# Changing a minibinder against a sterol carrier protein

The target was a sterol carrier protein from Planococcaceae.

Target sequence: MSGVAINNLIEKIDQDGSGLRGYKNTIQFEFTDVGETYNVQFLEDKAVVVDEVERAACVVQITSENFEKLVAGELNPQTAFFFGKIKAKGDLSQLLKLSSILDYYQK

Starting binder: MSFAEKIREFVRRNLRKALRRARSPREGAELVEQVVDDLFPFFAELLEEEEEEISEEELEERNRELMKGLEELKEVYERLMRLA

Co-folded model of the target and the binder:
């Protein structure tokens, strides 16, 4: 389930929010293989999933399998975007912030 | 220099360096990946120079210039991987 990987990441952030380095923004993940959407709101030292947002800073379209690779450190967001493993819109520089966050919490 | 010119110059300069330093098509492809990795922080830095919020239309224009740079890098990458 795609939500398990999202929830695991949020749980790690809740345990130690310092990996966000004060990041405050919302990234929407659209899981194209299962038709699920998660709005992950980063709140400087914690993160939550919210049901609705007016506008996410970045929208990432990805499969559950590729998201698992992202959180495992086997794929980074900007490289995934370059090779077409994800599609993204909005502020594409946020892929770099996502990469930084995922690097901190990968294990 | 315009945003578009800065992106194009970054890509051209770093791609040229990668192709000159590569000792094999596989190494060339790896160096192009490194240029991709460096392009995103450069793009972020250019966006931050604006200090003020940019319009959605302006952000889309900036994204288009980033995409043009990435497409050029992708074409070279694919060519190198076919040779590797």
């Amino acid at each position: 389930m795609s939500g398990v990987a999202i929830n695991n990441l949020i749980e790690k952030i809740d345990q130690d929010g310092s990996g966000l380095r004060g990041y405050k923004n919302t990234i929407q993940f659209e899981f194209t293989d299962v038709g699920e959407t998660y709005n992950v709101q980063f709140l400087e030292d914690k993160a939550v999933v919210v049901d609705e947002v007016e506008r996410a800073a970045c929208v990432v379209q990805i499969t559950s399998e590729n998201f698992e690779k992202l959180v495992a450190g086997e794929l980074n967001p900007q490289t995934a975007f370059f090779f077409g493993k994800i599609k993204a819109k909005g502020d594409l520089s946020q892929l770099l912030k996502l990469s930084s966050i995922l690097d901190y919490y990968q294990k | 220099m315009s945003f578009a010119e800065k992106i194009r110059e970054f890509v051209r300069r770093n791609l040229r360096k990668a192709l000159r330093r590569a000792r094999s098509p596989r190494e060339g492809a790896e160096l192009v990946e490194q240029v991709v990795d460096d392009l995103f922080p450069f793009f972020a830095e250019l966006l931050e120079e604006e200090e003020e919020e940019i319009s959605e239309e302006e952000l889309e224009e900036r994204n288009r210039e980033l995409m043009k740079g990435l497409e050029e890098l992708k074409e070279v990458y694919e060519r190198l991987m076919r040779l590797a």

All structures here were modeled, so every effect on binding is a prediction, not a measurement.

## Y77V

The first candidate replaced binder Tyr77, which rested against target Phe82 and Phe83 from helix 3. Predicted binding was greatly reduced. Valine made no steady contact, probably because it was too short to reach either ring.

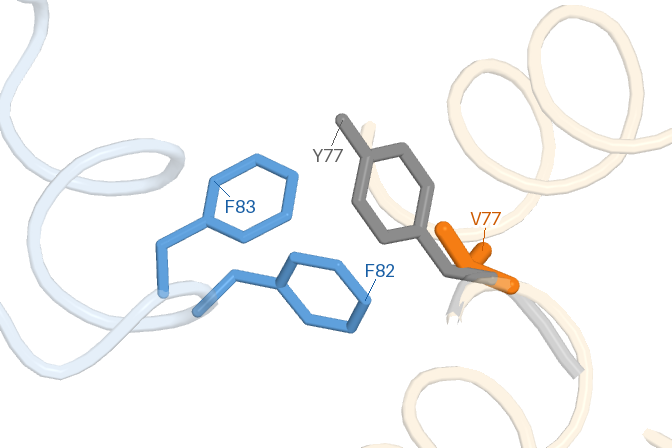
Y77V beside target Phe82 and Phe83, with the old side chain gray, the new one orange and target residues blue. Only one of the repeated predictions is pictured each time, with dashes for its possible hydrogen bonds; the text counts only contacts that most of the models share.

## M67V + K74M

In binder helix 3, Met67 touched target Phe81, and Lys74 touched target Phe82. The candidate outperformed the starting binder in silico and became the working design. Val67 kept its contact, while Met74 reached both Phe82 and Phe83. An uncharged, flexible chain plausibly suited these rings better than lysine, although neither change was tested alone.

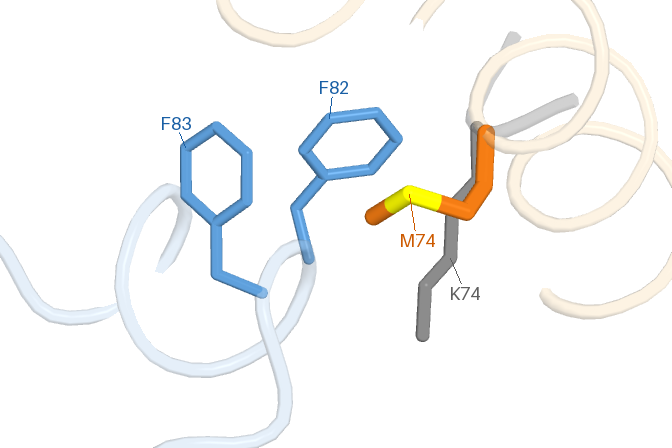
K74M with target Phe82 and Phe83.

## F40Y + F43L + L70Y

Binder Phe40, in helix 2, met target Gln78, Phe81 and Leu96; Phe43 met target Leu92 and Ser93; and Leu70 met target Phe81 and Phe82. Changing all three made predicted affinity much lower. No reliable binding arrangement emerged, so the cause was uncertain, though two new hydroxyls may have been hard to accommodate on this largely nonpolar surface.

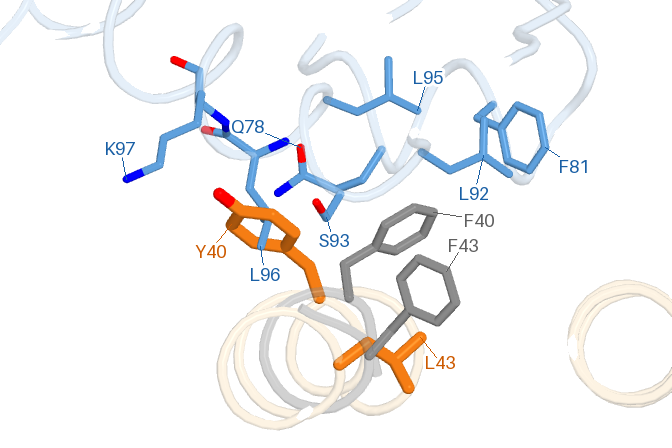
F40Y + F43L laid onto the earlier pose, with target Gln78, Phe81, Leu92, Ser93, Leu95, Leu96 and Lys97.

## V36L + E56V

Binder Val36, in helix 2, lay against target Phe82, while Glu56, in helix 3, formed a salt bridge with target Arg55. The predicted effect was strongly negative. Leu36 only grazed Phe82, and Val56 had no lasting partner. Binder Phe40 gained target Leu92 and Leu95, but binder Glu33 and Leu73 lost target Phe83 and Phe82, respectively. Either disturbed packing or the missing charge pair could have been responsible.

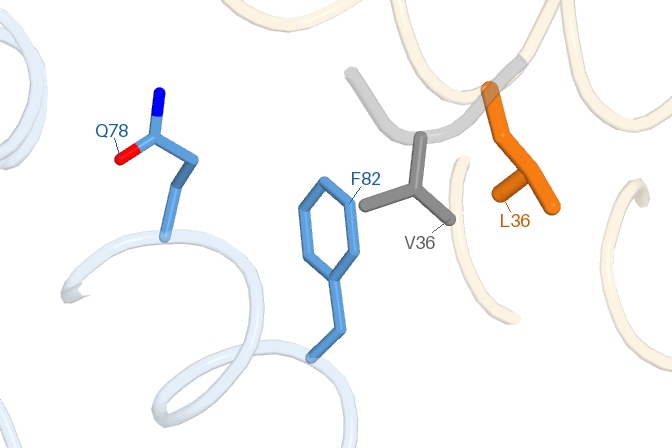
V36L with target Gln78 and Phe82.

## E33H + L47V + L70I

In helix 2, binder Glu33 contacted target Phe83, and Leu47 brushed target Asp91 and Ser93. Binder Leu70 sat against target Phe81 and Phe82. This candidate scored far below the working design in silico. The model could not place it confidently, leaving no contacts to explain the drop.

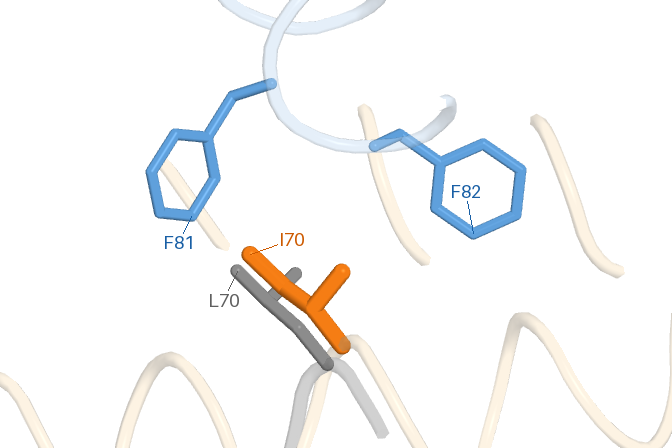
L70I with target Phe81 and Phe82.

## F43V + V67N

These changes replaced binder Phe43, which covered target Leu92 and Ser93, and Val67, which touched target Phe81. Predicted binding was sharply reduced. The binder shifted: Val43 now met Ser93 and Leu96, and Asn67 only skimmed Leu92. A new salt bridge joined binder Glu48 to target Arg21, but the one to target Arg55 broke. Losing a ring and making a nonpolar contact polar probably loosened the original fit.

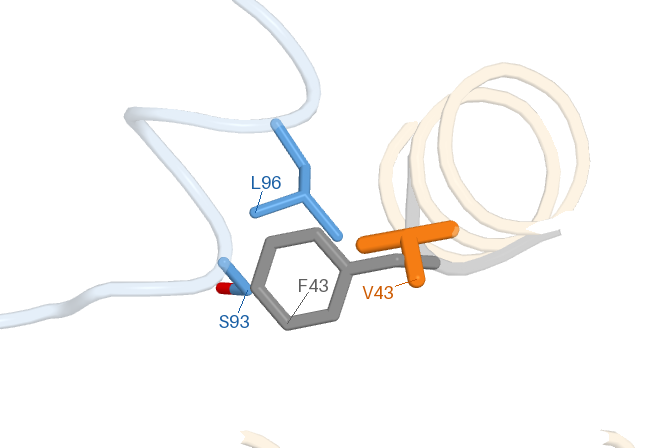
F43V with target Ser93 and Leu96, the old binder laid onto the new pose.

## V36F + D37T

Binder Val36 touched target Phe82, and its neighbor Asp37 lightly brushed target Asn76, Gln78 and Thr79. The candidate underperformed badly in silico. Phe36 reached Gln78 as well as Phe82, while Thr37 hardly met Gln78. Binder Glu33, Phe43 and Val67 each lost a contact, suggesting that the bulky ring gained its reach at the expense of packing elsewhere.

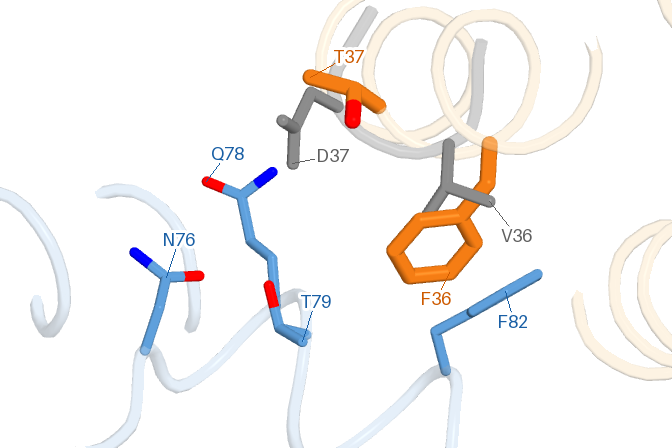
V36F + D37T with target Asn76, Gln78, Thr79 and Phe82.

## F43Y + L47M

Binder Phe43 lay on target Leu92 and Ser93, with Leu47 at the fringe near target Asp91 and Ser93. Predicted affinity was far lower with these changes. Both new residues kept the same partners, and only the contact between binder Phe40 and target Leu96 disappeared. The contacts did little to explain so large a loss.

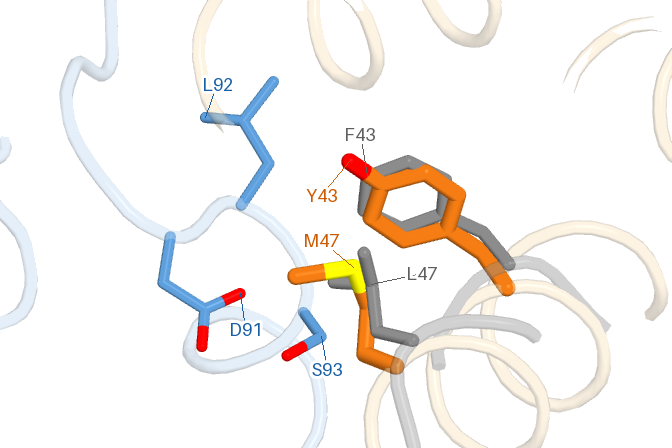
F43Y + L47M with target Asp91, Leu92 and Ser93.

## F43V + E56Y

This candidate changed binder Phe43, beside target Leu92 and Ser93, and Glu56, the partner of target Arg55. It scored well below the working design in silico and had no dependable modeled position. Removing an aromatic contact and a charge pair together may have left too little to hold it.

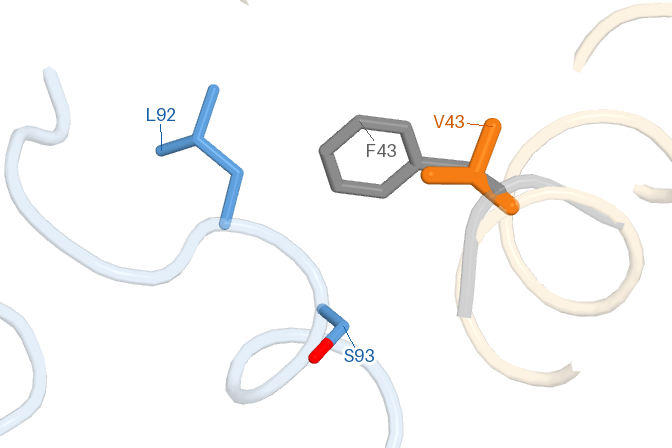
F43V laid onto the earlier pose, with target Leu92 and Ser93.

## E33Q + L47A + L59M

Binder Glu33 met target Phe83, Leu47 skimmed target Asp91 and Ser93, and Leu59, in helix 3, rested on the target loop at Gly90 and Asp91. The predicted effect was heavily negative. Gln33 kept Phe83, but Ala47 made no steady contact and Met59 held only Asp91. Binder Val67 also lost target Phe81. Thinner packing around the loop was one possible cause.

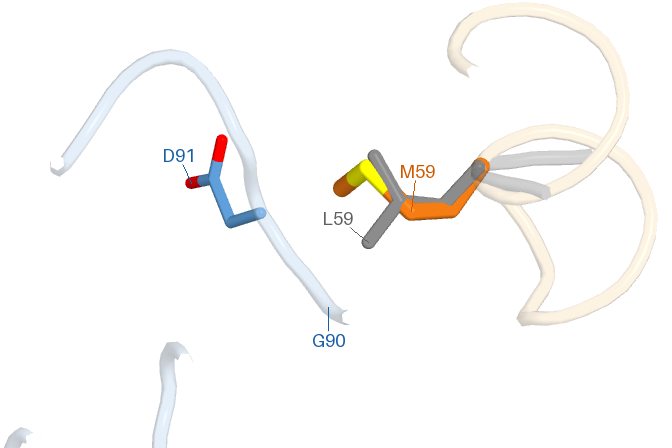
L59M with target Gly90 and Asp91.

## D37N + E56K + N63S

Binder Asp37 lightly touched target Asn76, Gln78 and Thr79, and Glu56 paired with target Arg55. Asn63, in binder helix 3, hydrogen-bonded to the backbone of target Gly90 and touched target Leu92. Predicted binding was severely reduced, and the docking became uncertain. Lysine may have repelled Arg55, and serine may have been too short for the hydrogen bond.

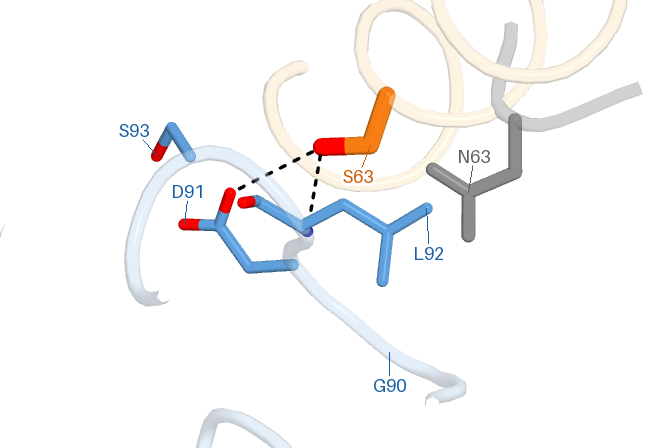
N63S with target Gly90, Asp91, Leu92 and Ser93.

## V36I + Y77H

In the working design, binder Val36 contacted target Phe82, and Tyr77 contacted target Phe83. The candidate underperformed by a wide margin in silico. It found no convincing placement, but a larger residue at 36 and a smaller, more polar ring at 77 could each have upset packing on these phenylalanines.

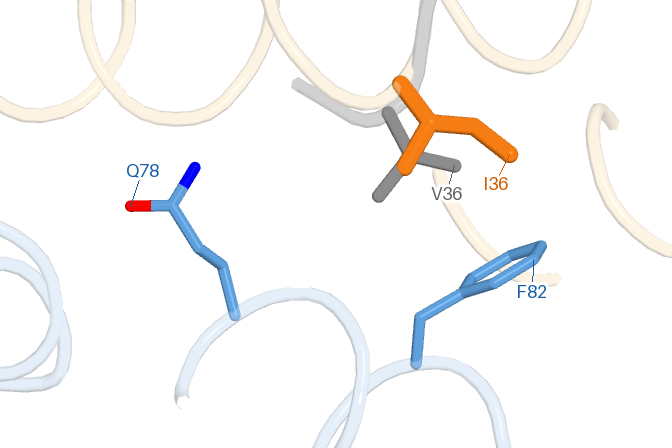
V36I with target Gln78 and Phe82.

## L73I

Binder Leu73, in helix 3, leaned on target Phe82. With isoleucine there, predicted binding was improved, and this became the working design. Ile73 kept the same partner, while binder Phe40 traded target Phe81 and Leu96 for Leu95. Moving the side chain's branch point may have refined the fit, though the contacts offered no clear explanation.

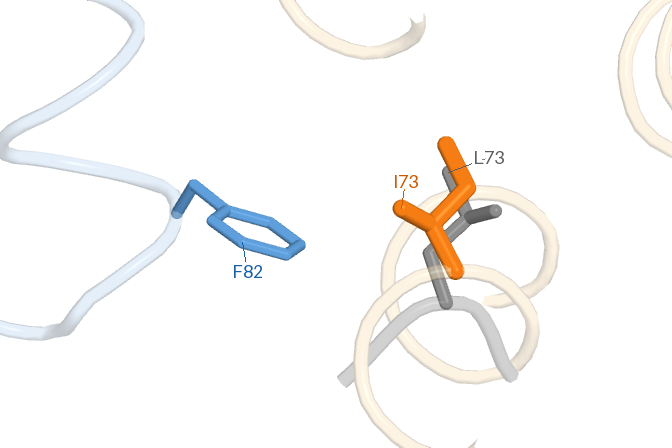
L73I with target Phe82.

## F43I + L47A

Both changes shrank binder residues: Phe43, against target Leu92 and Ser93, and Leu47, loosely beside target Asp91 and Ser93. Predicted affinity was much lower, and no trustworthy complex was modeled. Smaller side chains probably left this patch poorly covered, though every change at 43 had come with others.

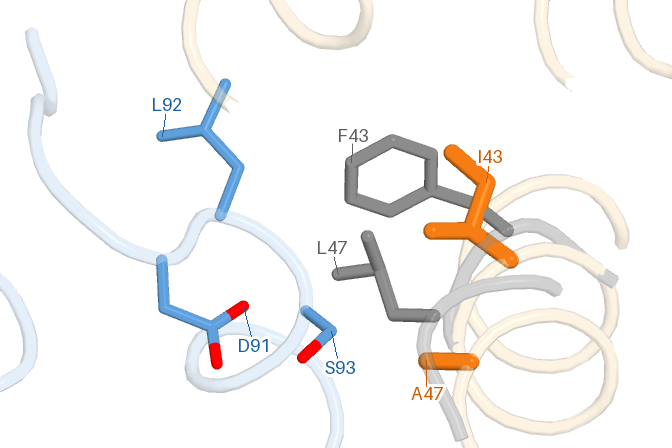
F43I + L47A laid onto the earlier pose, with target Asp91, Leu92 and Ser93.

## V36I + M74V

Binder Val36 touched target Phe82, and Met74 spanned target Phe82 and Phe83. The candidate scored far below the working design in silico. Its position on the target was unresolved. Valine may have lacked methionine's reach, or isoleucine may have crowded position 36.

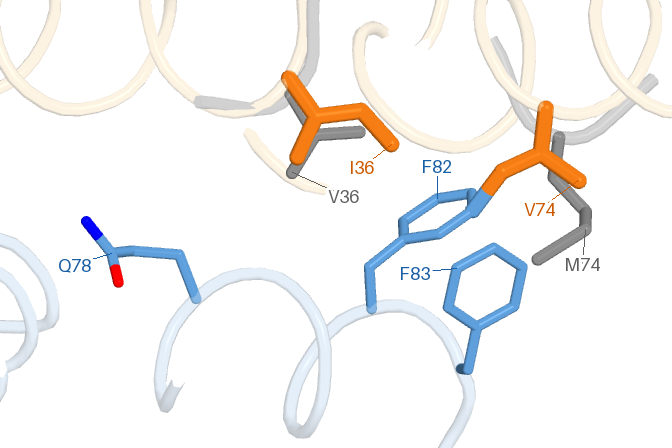
V36I + M74V with target Gln78, Phe82 and Phe83.

## V36N

Here binder Val36, against target Phe82, was changed alone. The predicted effect was strongly negative. Asn36 still touched Phe82, and binder Phe40 regained target Phe81 and Leu96, but binder Glu33 lost target Phe83. Together with the leucine, isoleucine and phenylalanine candidates, this suggested a site suited to something both small and nonpolar.

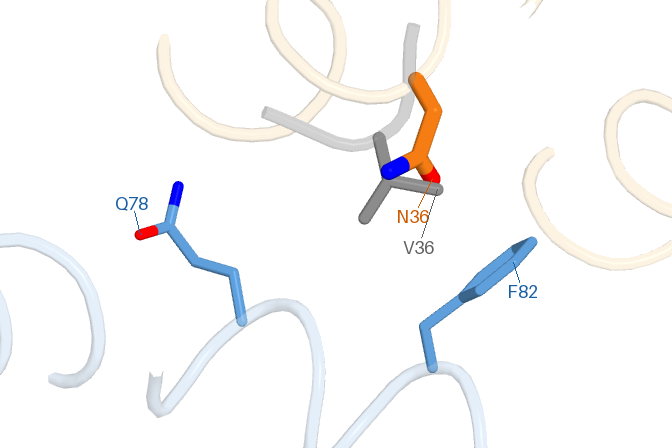
V36N with target Gln78 and Phe82.

## E33I + F42V

In binder helix 2, Glu33 lay against target Phe83, while Phe42 had no steady target contact. Predicted affinity was higher, and both changes entered the working design. Ile33 kept Phe83, Val42 stayed off the interface, and binder Asp37 gained a hydrogen bond to target Asn76. Removing a charge beside an aromatic ring may have helped, but the two changes were not separated.

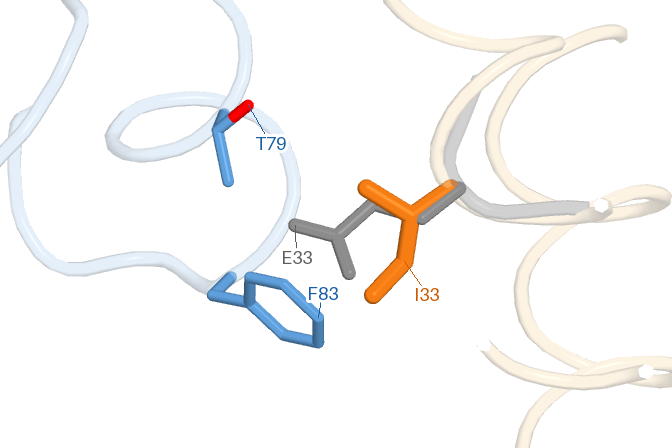
E33I with target Thr79 and Phe83.

## D37L + P41K + R62K

Binder Asp37 now hydrogen-bonded to target Asn76, Pro41 in helix 2 touched target Leu96, and Arg62 in helix 3 had no stable target partner. The candidate outperformed the working design in silico and replaced it. Leu37 gave up the hydrogen bond and rested on target Gln78, Lys41 kept Leu96, and Lys62 remained out of contact. Binder Ile33 gained target Phe82, and Phe40 recovered target Phe81. Broader packing, or a more regular helix without proline, might explain the gain, but no single change could be credited.

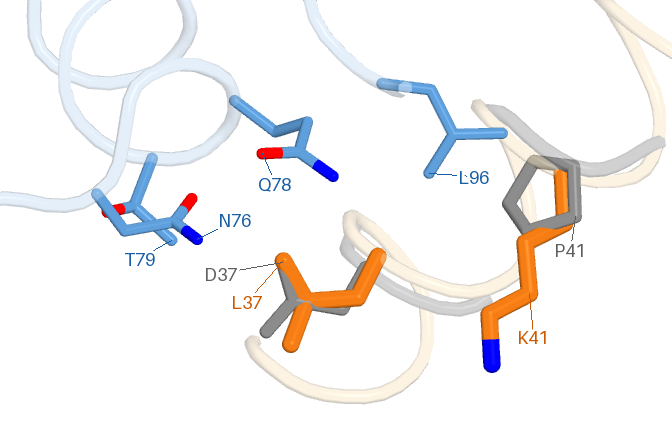
D37L + P41K with target Asn76, Gln78, Thr79 and Leu96.

## I33Q

Binder Ile33 touched target Phe82 and Phe83. With glutamine there, predicted binding was essentially unchanged, and the working design kept isoleucine. Gln33 held only Phe83, suggesting that neither the extra contact nor a hydrophobic side chain was essential here.

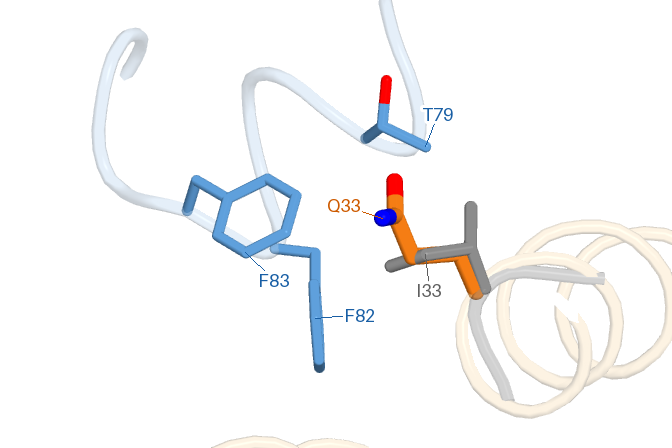
I33Q with target Thr79, Phe82 and Phe83.

## What the predictions favored

The best design carried M67V + K74M + L73I + E33I + F42V + D37L + P41K + R62K. It scored far above the starting binder in silico, with a confidently modeled interface.

Final binder: MSFAEKIREFVRRNLRKALRRARSPREGAELVIQVVLDLFKVFAELLEEEEEEISEEELEEKNRELVKGLEEIMEVYERLMRLA

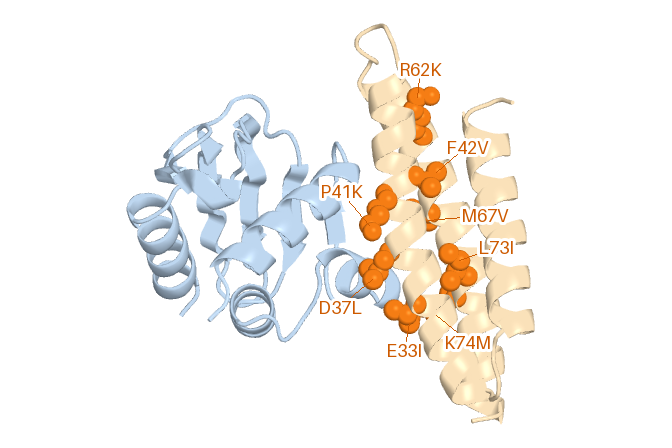
The final complex, with the target pale blue, the binder pale orange and side chains that differ from the start as orange spheres.

The predictions favored close, mostly nonpolar packing around target Phe81, Phe82 and Phe83. On the binder, that meant a compact valine at 36, aliphatic residues at 67 and 70, isoleucine at 73, methionine at 74 and a long-reaching tyrosine at 77. Position 33 accepted isoleucine or glutamine, both uncharged.

Beside this cluster, the favored design set Leu37 and Phe40 against target Gln78, with Phe40 also covering target Phe81 and Leu95, and Lys41 meeting target Leu96. Binder Phe43, Leu59 and Leu66 covered the target stretch from Gly90 to Ser93. The predictions also favored keeping binder Asn63, which hydrogen-bonded to the Gly90 backbone, and Glu56, which paired with target Arg55 in earlier models, although neither was changed alone.

The clearest things to avoid were shortening binder Tyr77 to valine and making Val36 polar. Enlarging Val36 or replacing Phe43, Leu47 or Leu70 was also disfavored, but only ever in combination with other changes.